Q: What is the target, and how does the starting design sit on it?

A: The target is a putative pterin-4-alpha-carbinolamine dehydratase from Phycisphaerales.

Target sequence: MSTTPIKLADAQVSARLEEHPEWSRENHALTRTFVFVDFDQAFVFMSKVAEIAKQMNHHPDWQNRYNKLTINLTTHDVDGISELDFEMMQKIDALLDC

Starting minibinder: GEMTFLEFYAEAYEFARAEIEEDGADAEDYILQGWNYPYAPDDDRPAYEPSPEAAEEFLEDRIDADEYELLFFMVEEDENGYTMASAFFRRR

The two are predicted to dock like this:
């Protein structure tokens, strides 16, 4: 099982992103802004994402201000987007379905 | 430690919550930022050590440092050797 990420080509990223319209590509990252009813709900969500990051040993860039959370997923090892970013994106989105 | 950023976020939130409940602070005055430090632009050397000053420099388009003060700053190294930084700000 490979532990070394591989940078995805721009066309691969664009094709994969078609299946996830809530996310976009900005500056070599997959990006989404989440809006919650208040600060408490934003923080609960961040705690769940932090647990995913710990389990994957893959860390997002993010900013929280009150009820808004912007998450940027990128793989610094390859200076771009890898399967790790899409895996984390899918795990983050799964938090919303439950 | 291995789980320090999660503990950092939890402790920063509890600090803000105490100020909101005890001092009447506004939750909108607090910003939590987490990021991996990349290599400097046009520099293929390993990432340099982050600092509060480096954090403010990276955030110049996102946070007005004249309006926000840094309350807590933490750095840790992941298993791949990248530096991860977390910063917690409050409106001055």

Every structure and outcome here is a computed prediction, not a laboratory measurement. The binder's first strand pairs with the target's strand through backbone hydrogen bonds, Leu32 to target Asn64 and Gly34 to target Trp62. Its first helix lays Phe5, Leu6, Tyr9 and Tyr13 along the target helix bearing Phe39, Phe43 and Ala50. Each variant is compared with the template, the best design so far.

Q: What does p.Met3Glu + p.Leu6Val + p.Arg62Asn do?

A: Predicted binding is about the same, so the template stays. Val6 reaches target Ala50 as leucine does, and binder positions 3 and 62 give up only marginal contacts.

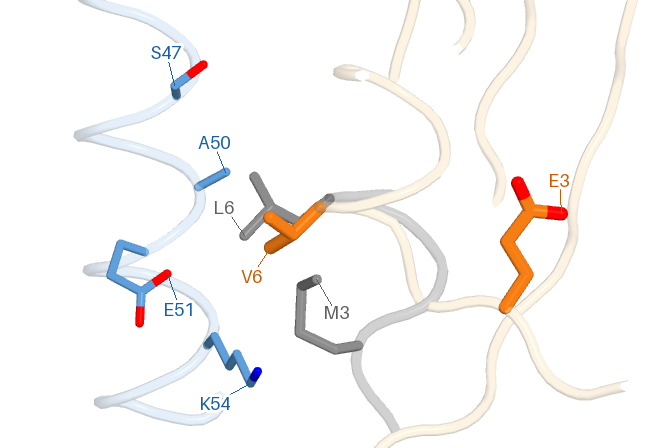
Swaps p.Leu6Val and p.Met3Glu near target Ala50 and Lys54, with old side chains gray, new ones orange and target residues blue. Throughout, dashed lines are the polar contacts of just the one model drawn; the description keeps to bonds found in a majority of the models.

Q: And p.Phe5Ile + p.Tyr13Val + p.Glu79Asp?

A: This is a poorer predicted binder. Ile5 loses target His59 and only grazes Ala50. Val13 still meets target Phe39 and Phe43 but has no hydroxyl for Asp40. Either lost ring could matter, despite Asp79's backbone hydrogen bond to target Asn57.

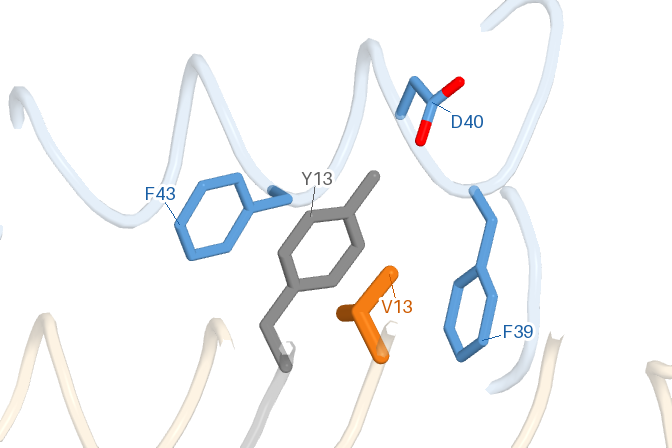
Swap p.Tyr13Val beside target Phe39, Asp40 and Phe43.

Q: What about p.Leu6Met + p.Tyr30Trp + p.Arg62Lys?

A: It is expected to be a much weaker binder. Leu6 rests on target Ala50 in the template, while Tyr30 and Arg62 are peripheral. The variant cannot be placed reliably, so contacts offer no explanation.

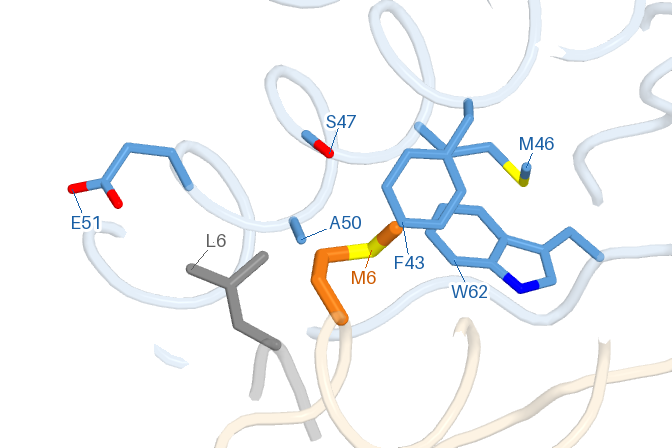
Swap p.Leu6Met near target Ser47 and Ala50.

Q: How does p.Ala10Lys + p.Glu28Leu + p.Arg62Lys fare?

A: Expected binding hardly moves. Leu28 lies against target Tyr66 as glutamate does, so that contact seems not to need a charge. Lys10 only brushes target Phe43, and Lys62 has no lasting contact.

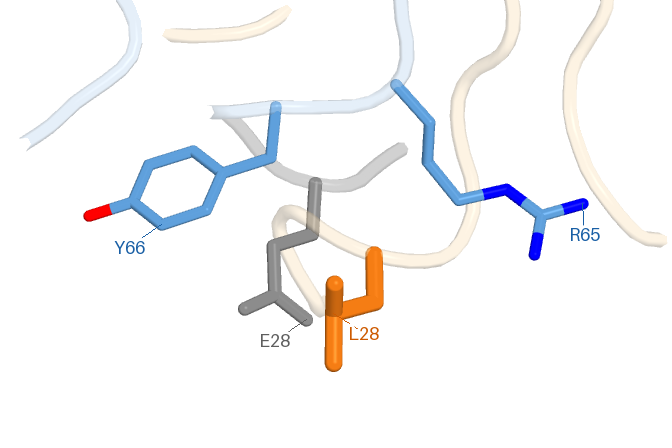
Swap p.Glu28Leu beside target Arg65 and Tyr66.

Q: And p.Ala27Glu + p.Gln33Phe + p.Asn80Asp?

A: This is a better predicted binder and becomes the template. On the strand, Phe33 gives up glutamine's hydrogen bonds to target Trp62 and Gln63 but sets a ring against Gln63. In the loops, Asp80 gains a hydrogen bond to target Asn57, and Glu27 stays against target Tyr66. The ring or the new bond may help, but neither is isolated.

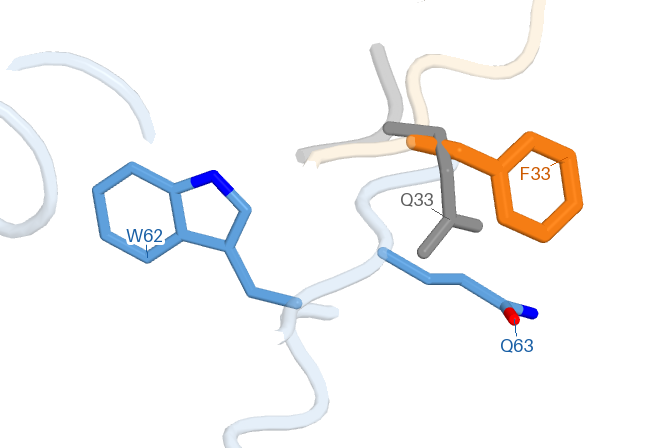
Swap p.Gln33Phe beside target Trp62 and Gln63.

Q: What does p.Ile31Leu + p.Leu32Phe change?

A: The variant is a comparable predicted binder. Leu31 keeps the contact with target Arg65. Phe32 retains the strand pairing and adds side-chain contact with target Met46, Trp62 and Asn64, yet the extra surface brings no evident gain.

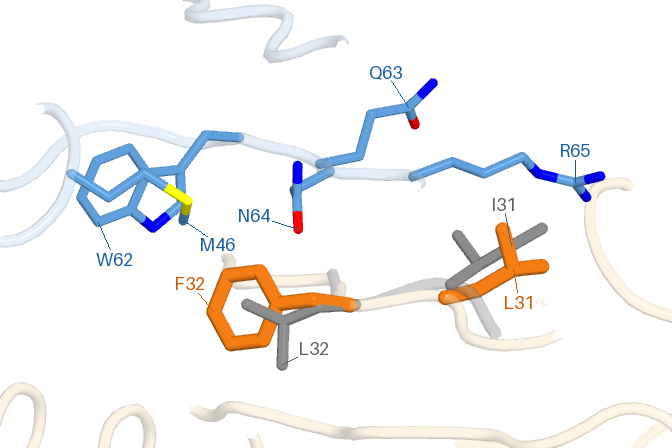
Swaps p.Leu32Phe and p.Ile31Leu near target Met46, Trp62, Asn64 and Arg65.

Q: And p.Glu28Asp + p.Gly34Pro?

A: A much weaker binder is expected. Proline has no amide hydrogen, and position 34 loses its backbone bond to target Trp62. Nearby, Trp35 shifts and Asn36 loses its bond to the backbone of target His59. Asp28 also lets go of target Tyr66, but disrupted strand pairing seems the likelier cause.

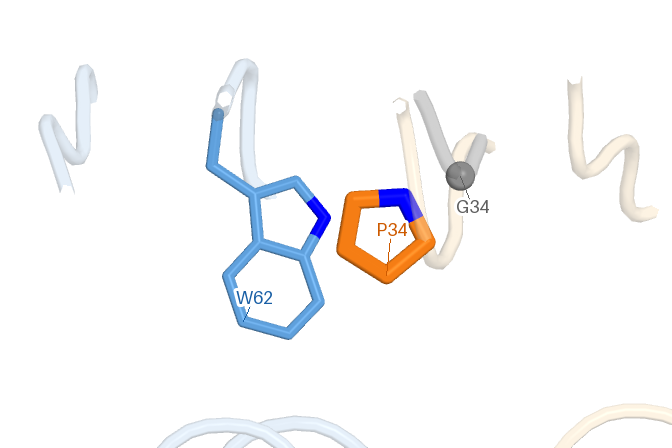
Swap p.Gly34Pro at target Trp62, with the old binder laid onto the new pose.

Q: What about p.Glu27Asp + p.Ile31Val + p.Asn36Glu?

A: Predicted binding stays level. Asp27 and Val31 still touch target Tyr66 and Arg65, respectively. Glu36 loses asparagine's side-chain bonds to target His59 and Asp61 but keeps the backbone bond to Asp61, which may be enough.

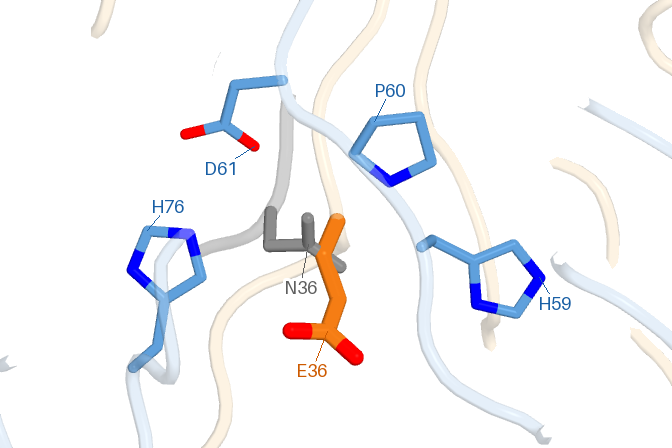
Swap p.Asn36Glu among target His59, Asp61 and His76.

Q: And p.Ile31Tyr + p.Pro38Thr?

A: The result is a poorer predicted binder. Tyr31 gains a hydrogen bond to target Arg65 while binder Tyr68 loses its own, so the two may compete. Thr38 gains contact with target His76, and the cause remains uncertain.

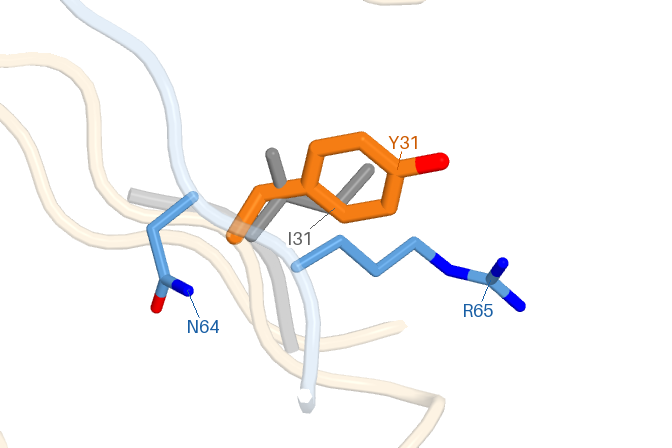
Swap p.Ile31Tyr beside target Asn64 and Arg65.

Q: How does p.Tyr9Met + p.Leu32Tyr fare?

A: It is expected to be a stronger binder and becomes the template. Position 9, on the helix, trades target Phe43 for Trp62 and keeps Met46. From the strand, Tyr32 now covers target Phe43 and Met46 with its backbone bond intact. The two may share this hydrophobic patch, flexible methionine leaving room for the ring.

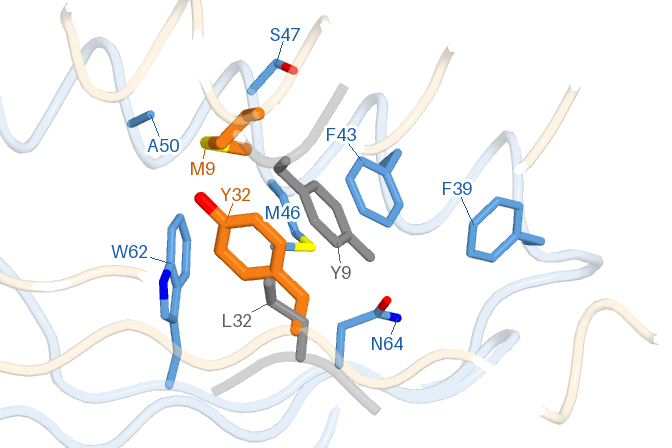
Swaps p.Tyr9Met and p.Leu32Tyr near target Phe43, Met46 and Trp62.

Q: And p.Met9Gly + p.Glu27Gln + p.Ile31Glu?

A: This one is a poorer predicted binder. Gly9 has no side chain to cover target Met46 and Trp62, and glycine tends to loosen helices. Gln27 loses a hydrogen bond to target Tyr66, as does Tyr13 to target Asp40. Glu31's new bond to target Gln63 apparently cannot compensate.

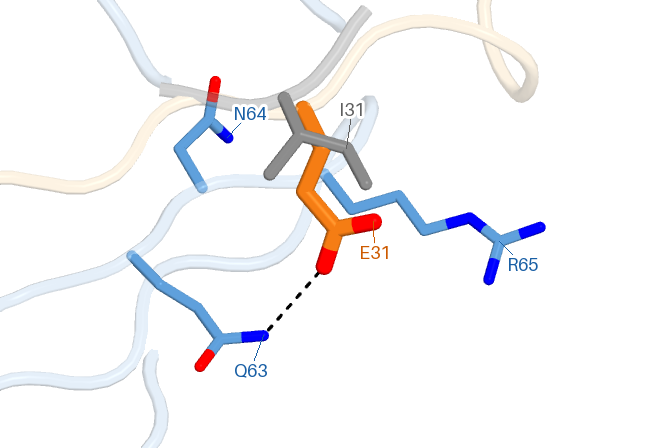
Swap p.Ile31Glu beside target Gln63 and Arg65.

Q: What about p.Leu6Met + p.Arg17Gln + p.Phe88Ile?

A: Expect a weaker binder. Neutral Gln17 loses arginine's salt bridge to target Asp40 and its contact with Phe39, a plausible cost. However, Met6 also moves from target Ala50 to Phe43 and Ser47, and Ile88 loses a faint touch on Phe43, so the blame may be shared.

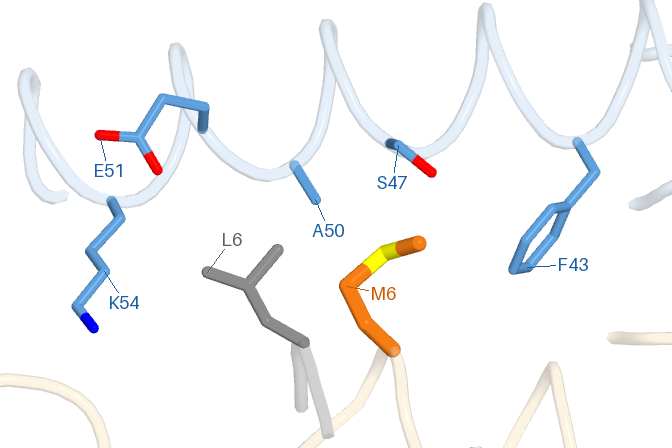
Swap p.Leu6Met near target Phe43, Ser47 and Ala50.

Q: And p.Met9Trp + p.Glu27Pro + p.Glu79Gln?

A: This variant is a better predicted binder and takes over as the template. Where methionine touches target Met46 and Trp62, Trp9 spans Phe39, Phe43, Met46 and Asn64, and Tyr32 gains a hydrogen bond to target Trp62. Pro27 still touches target Tyr66, without a hydrogen bond, and Gln79 keeps its hold on target Asn57. The broad indole on a hydrophobic patch is the likeliest contributor, though it is not isolated.

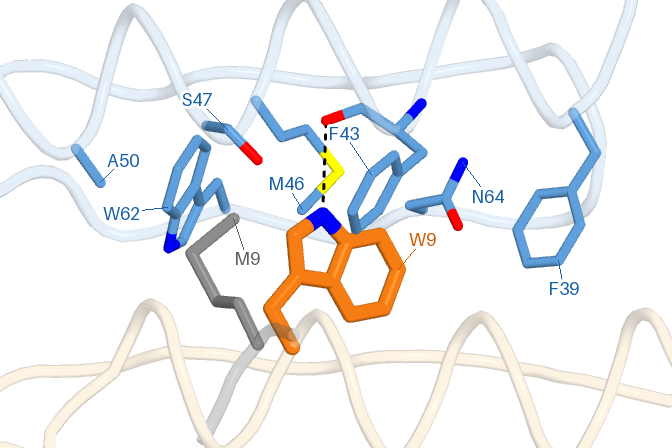
Swap p.Met9Trp among target Phe39, Phe43, Met46 and Asn64.

Q: What does p.Leu6Lys + p.Arg17Lys + p.Ile31Val do?

A: Little changes in predicted binding. Lys6 leaves target Ser47 and just skims Glu51. Lys17 forms a salt bridge with target Asp40, which arginine lacks in this template, and Val31 stays against target Arg65. Gain and loss may cancel.

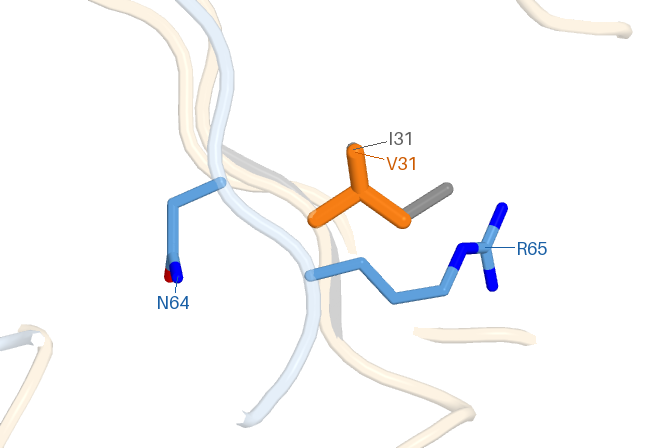
Swap p.Ile31Val beside target Asn64 and Arg65.

Q: And p.Phe5Asn + p.Tyr13Met + p.Asp78Asn?

A: It is expected to be a weaker binder. Small, polar Asn5 abandons target Ala50 and Trp62. Met13 keeps target Phe39 but loses Phe43 and the bond to Asp40, and Asn78 comes away from target Asn57. Again the rings at 5 and 13 go together, so their effects cannot be separated.

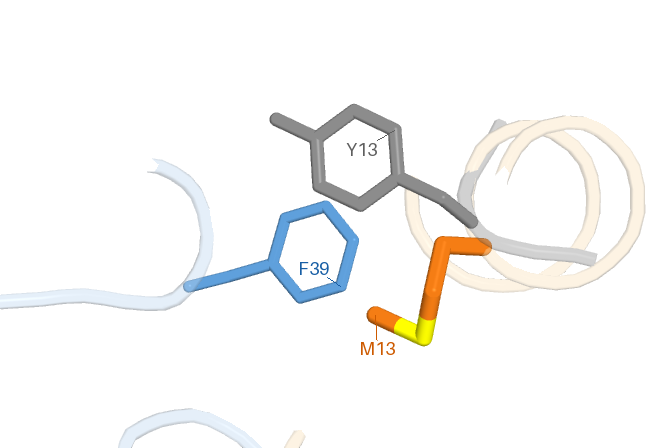
Swap p.Tyr13Met near target Phe39, with the old binder laid onto the new pose.

Q: How about p.Phe5Val + p.Ala10Pro + p.Glu28Arg?

A: This is a far poorer predicted binder, and it sits differently. Val5 reaches target Ser47 instead of Ala50 and Trp62. Pro10 loses target Phe43 and probably distorts the helix. Arg28 gives up target Arg65 for Tyr66, perhaps repelled by the like charge.

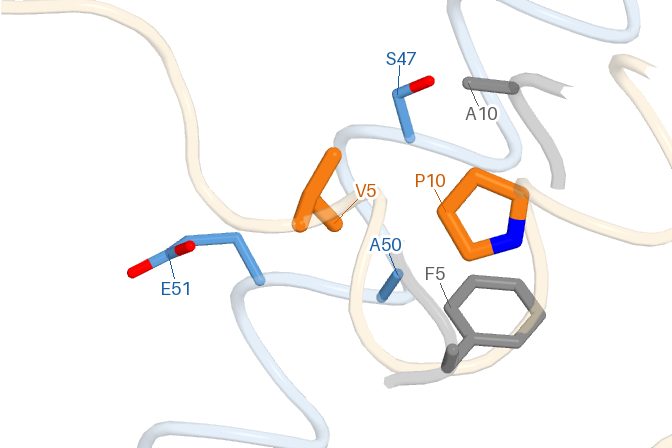
Swaps p.Phe5Val and p.Ala10Pro near target Ser47 and Ala50, with the old binder laid onto the new pose.

Q: And p.Trp9Val + p.Gly34Val + p.Pro38Tyr?

A: The expectation is a much weaker binder. Of tryptophan's partners, Val9 retains only target Phe43. Val34 keeps its backbone bond but presses a side chain against target Trp62, possibly displacing Tyr32's hydrogen bond, which disappears. Tyr38 touches target His76 as proline does.

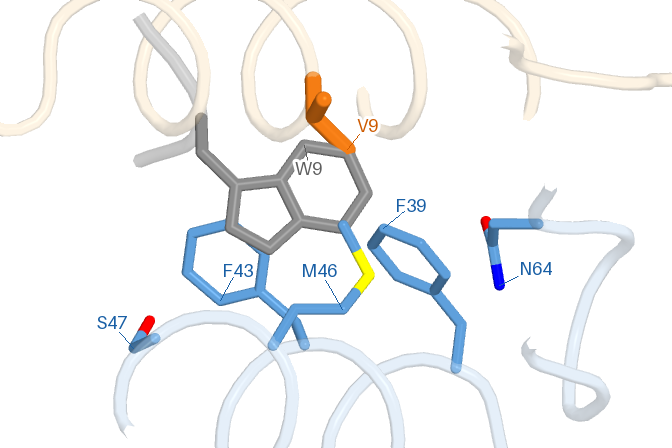
Swap p.Trp9Val among target Phe39, Phe43, Met46 and Asn64.

Q: What about p.Trp9Tyr + p.Ala16Val + p.Tyr32Ile?

A: It comes out a poorer predicted binder. Tyr9 hydrogen-bonds to target Trp62 but misses Phe39 and Asn64. Ile32 keeps only the backbone pairing, losing target Met46 and Trp62, while Val16 still meets target Phe39. Thinner coverage of the patch probably explains the drop.

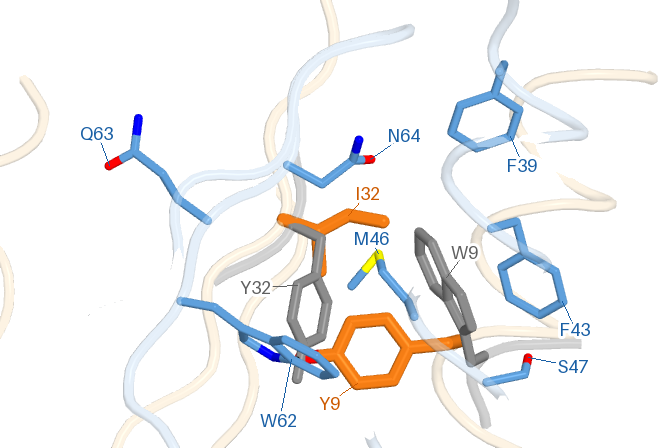
Swaps p.Trp9Tyr and p.Tyr32Ile near target Phe43, Met46, Trp62 and Asn64.

Q: Which design is best overall?

A: The template carrying p.Tyr9Trp + p.Ala27Pro + p.Leu32Tyr + p.Gln33Phe + p.Glu79Gln + p.Asn80Asp. It has a confidently modelled interface and is expected to be a much stronger binder than the start.

Final sequence: GEMTFLEFWAEAYEFARAEIEEDGADPEDYIYFGWNYPYAPDDDRPAYEPSPEAAEEFLEDRIDADEYELLFFMVEEDQDGYTMASAFFRRR

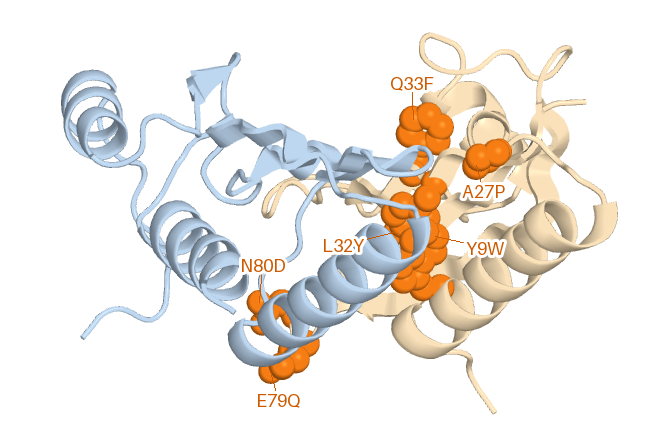
The whole final complex, target pale blue and binder pale orange, with side chains that differ from the start as orange spheres.

Q: What does this target want from a binder?

A: The predictions favor covering the target's hydrophobic patch of Phe39, Phe43, Met46 and Trp62 with large aromatics, here Trp9 and Tyr32, flanked by Phe5 and by Tyr13, whose hydroxyl reaches target Asp40. They favor intact backbone pairing from binder positions 32, 34 and 36 to the target strand, with glycine at 34. An aliphatic residue at 31 suits target Arg65, and Phe33 against target Gln63 and Asp80 against target Asn57 accompany a predicted gain.

The swaps came in groups, so single causes remain inferences. Still, the predictions argue against small residues at 9, losing the rings at 5 and 13, proline within the helix, and proline or valine at 34.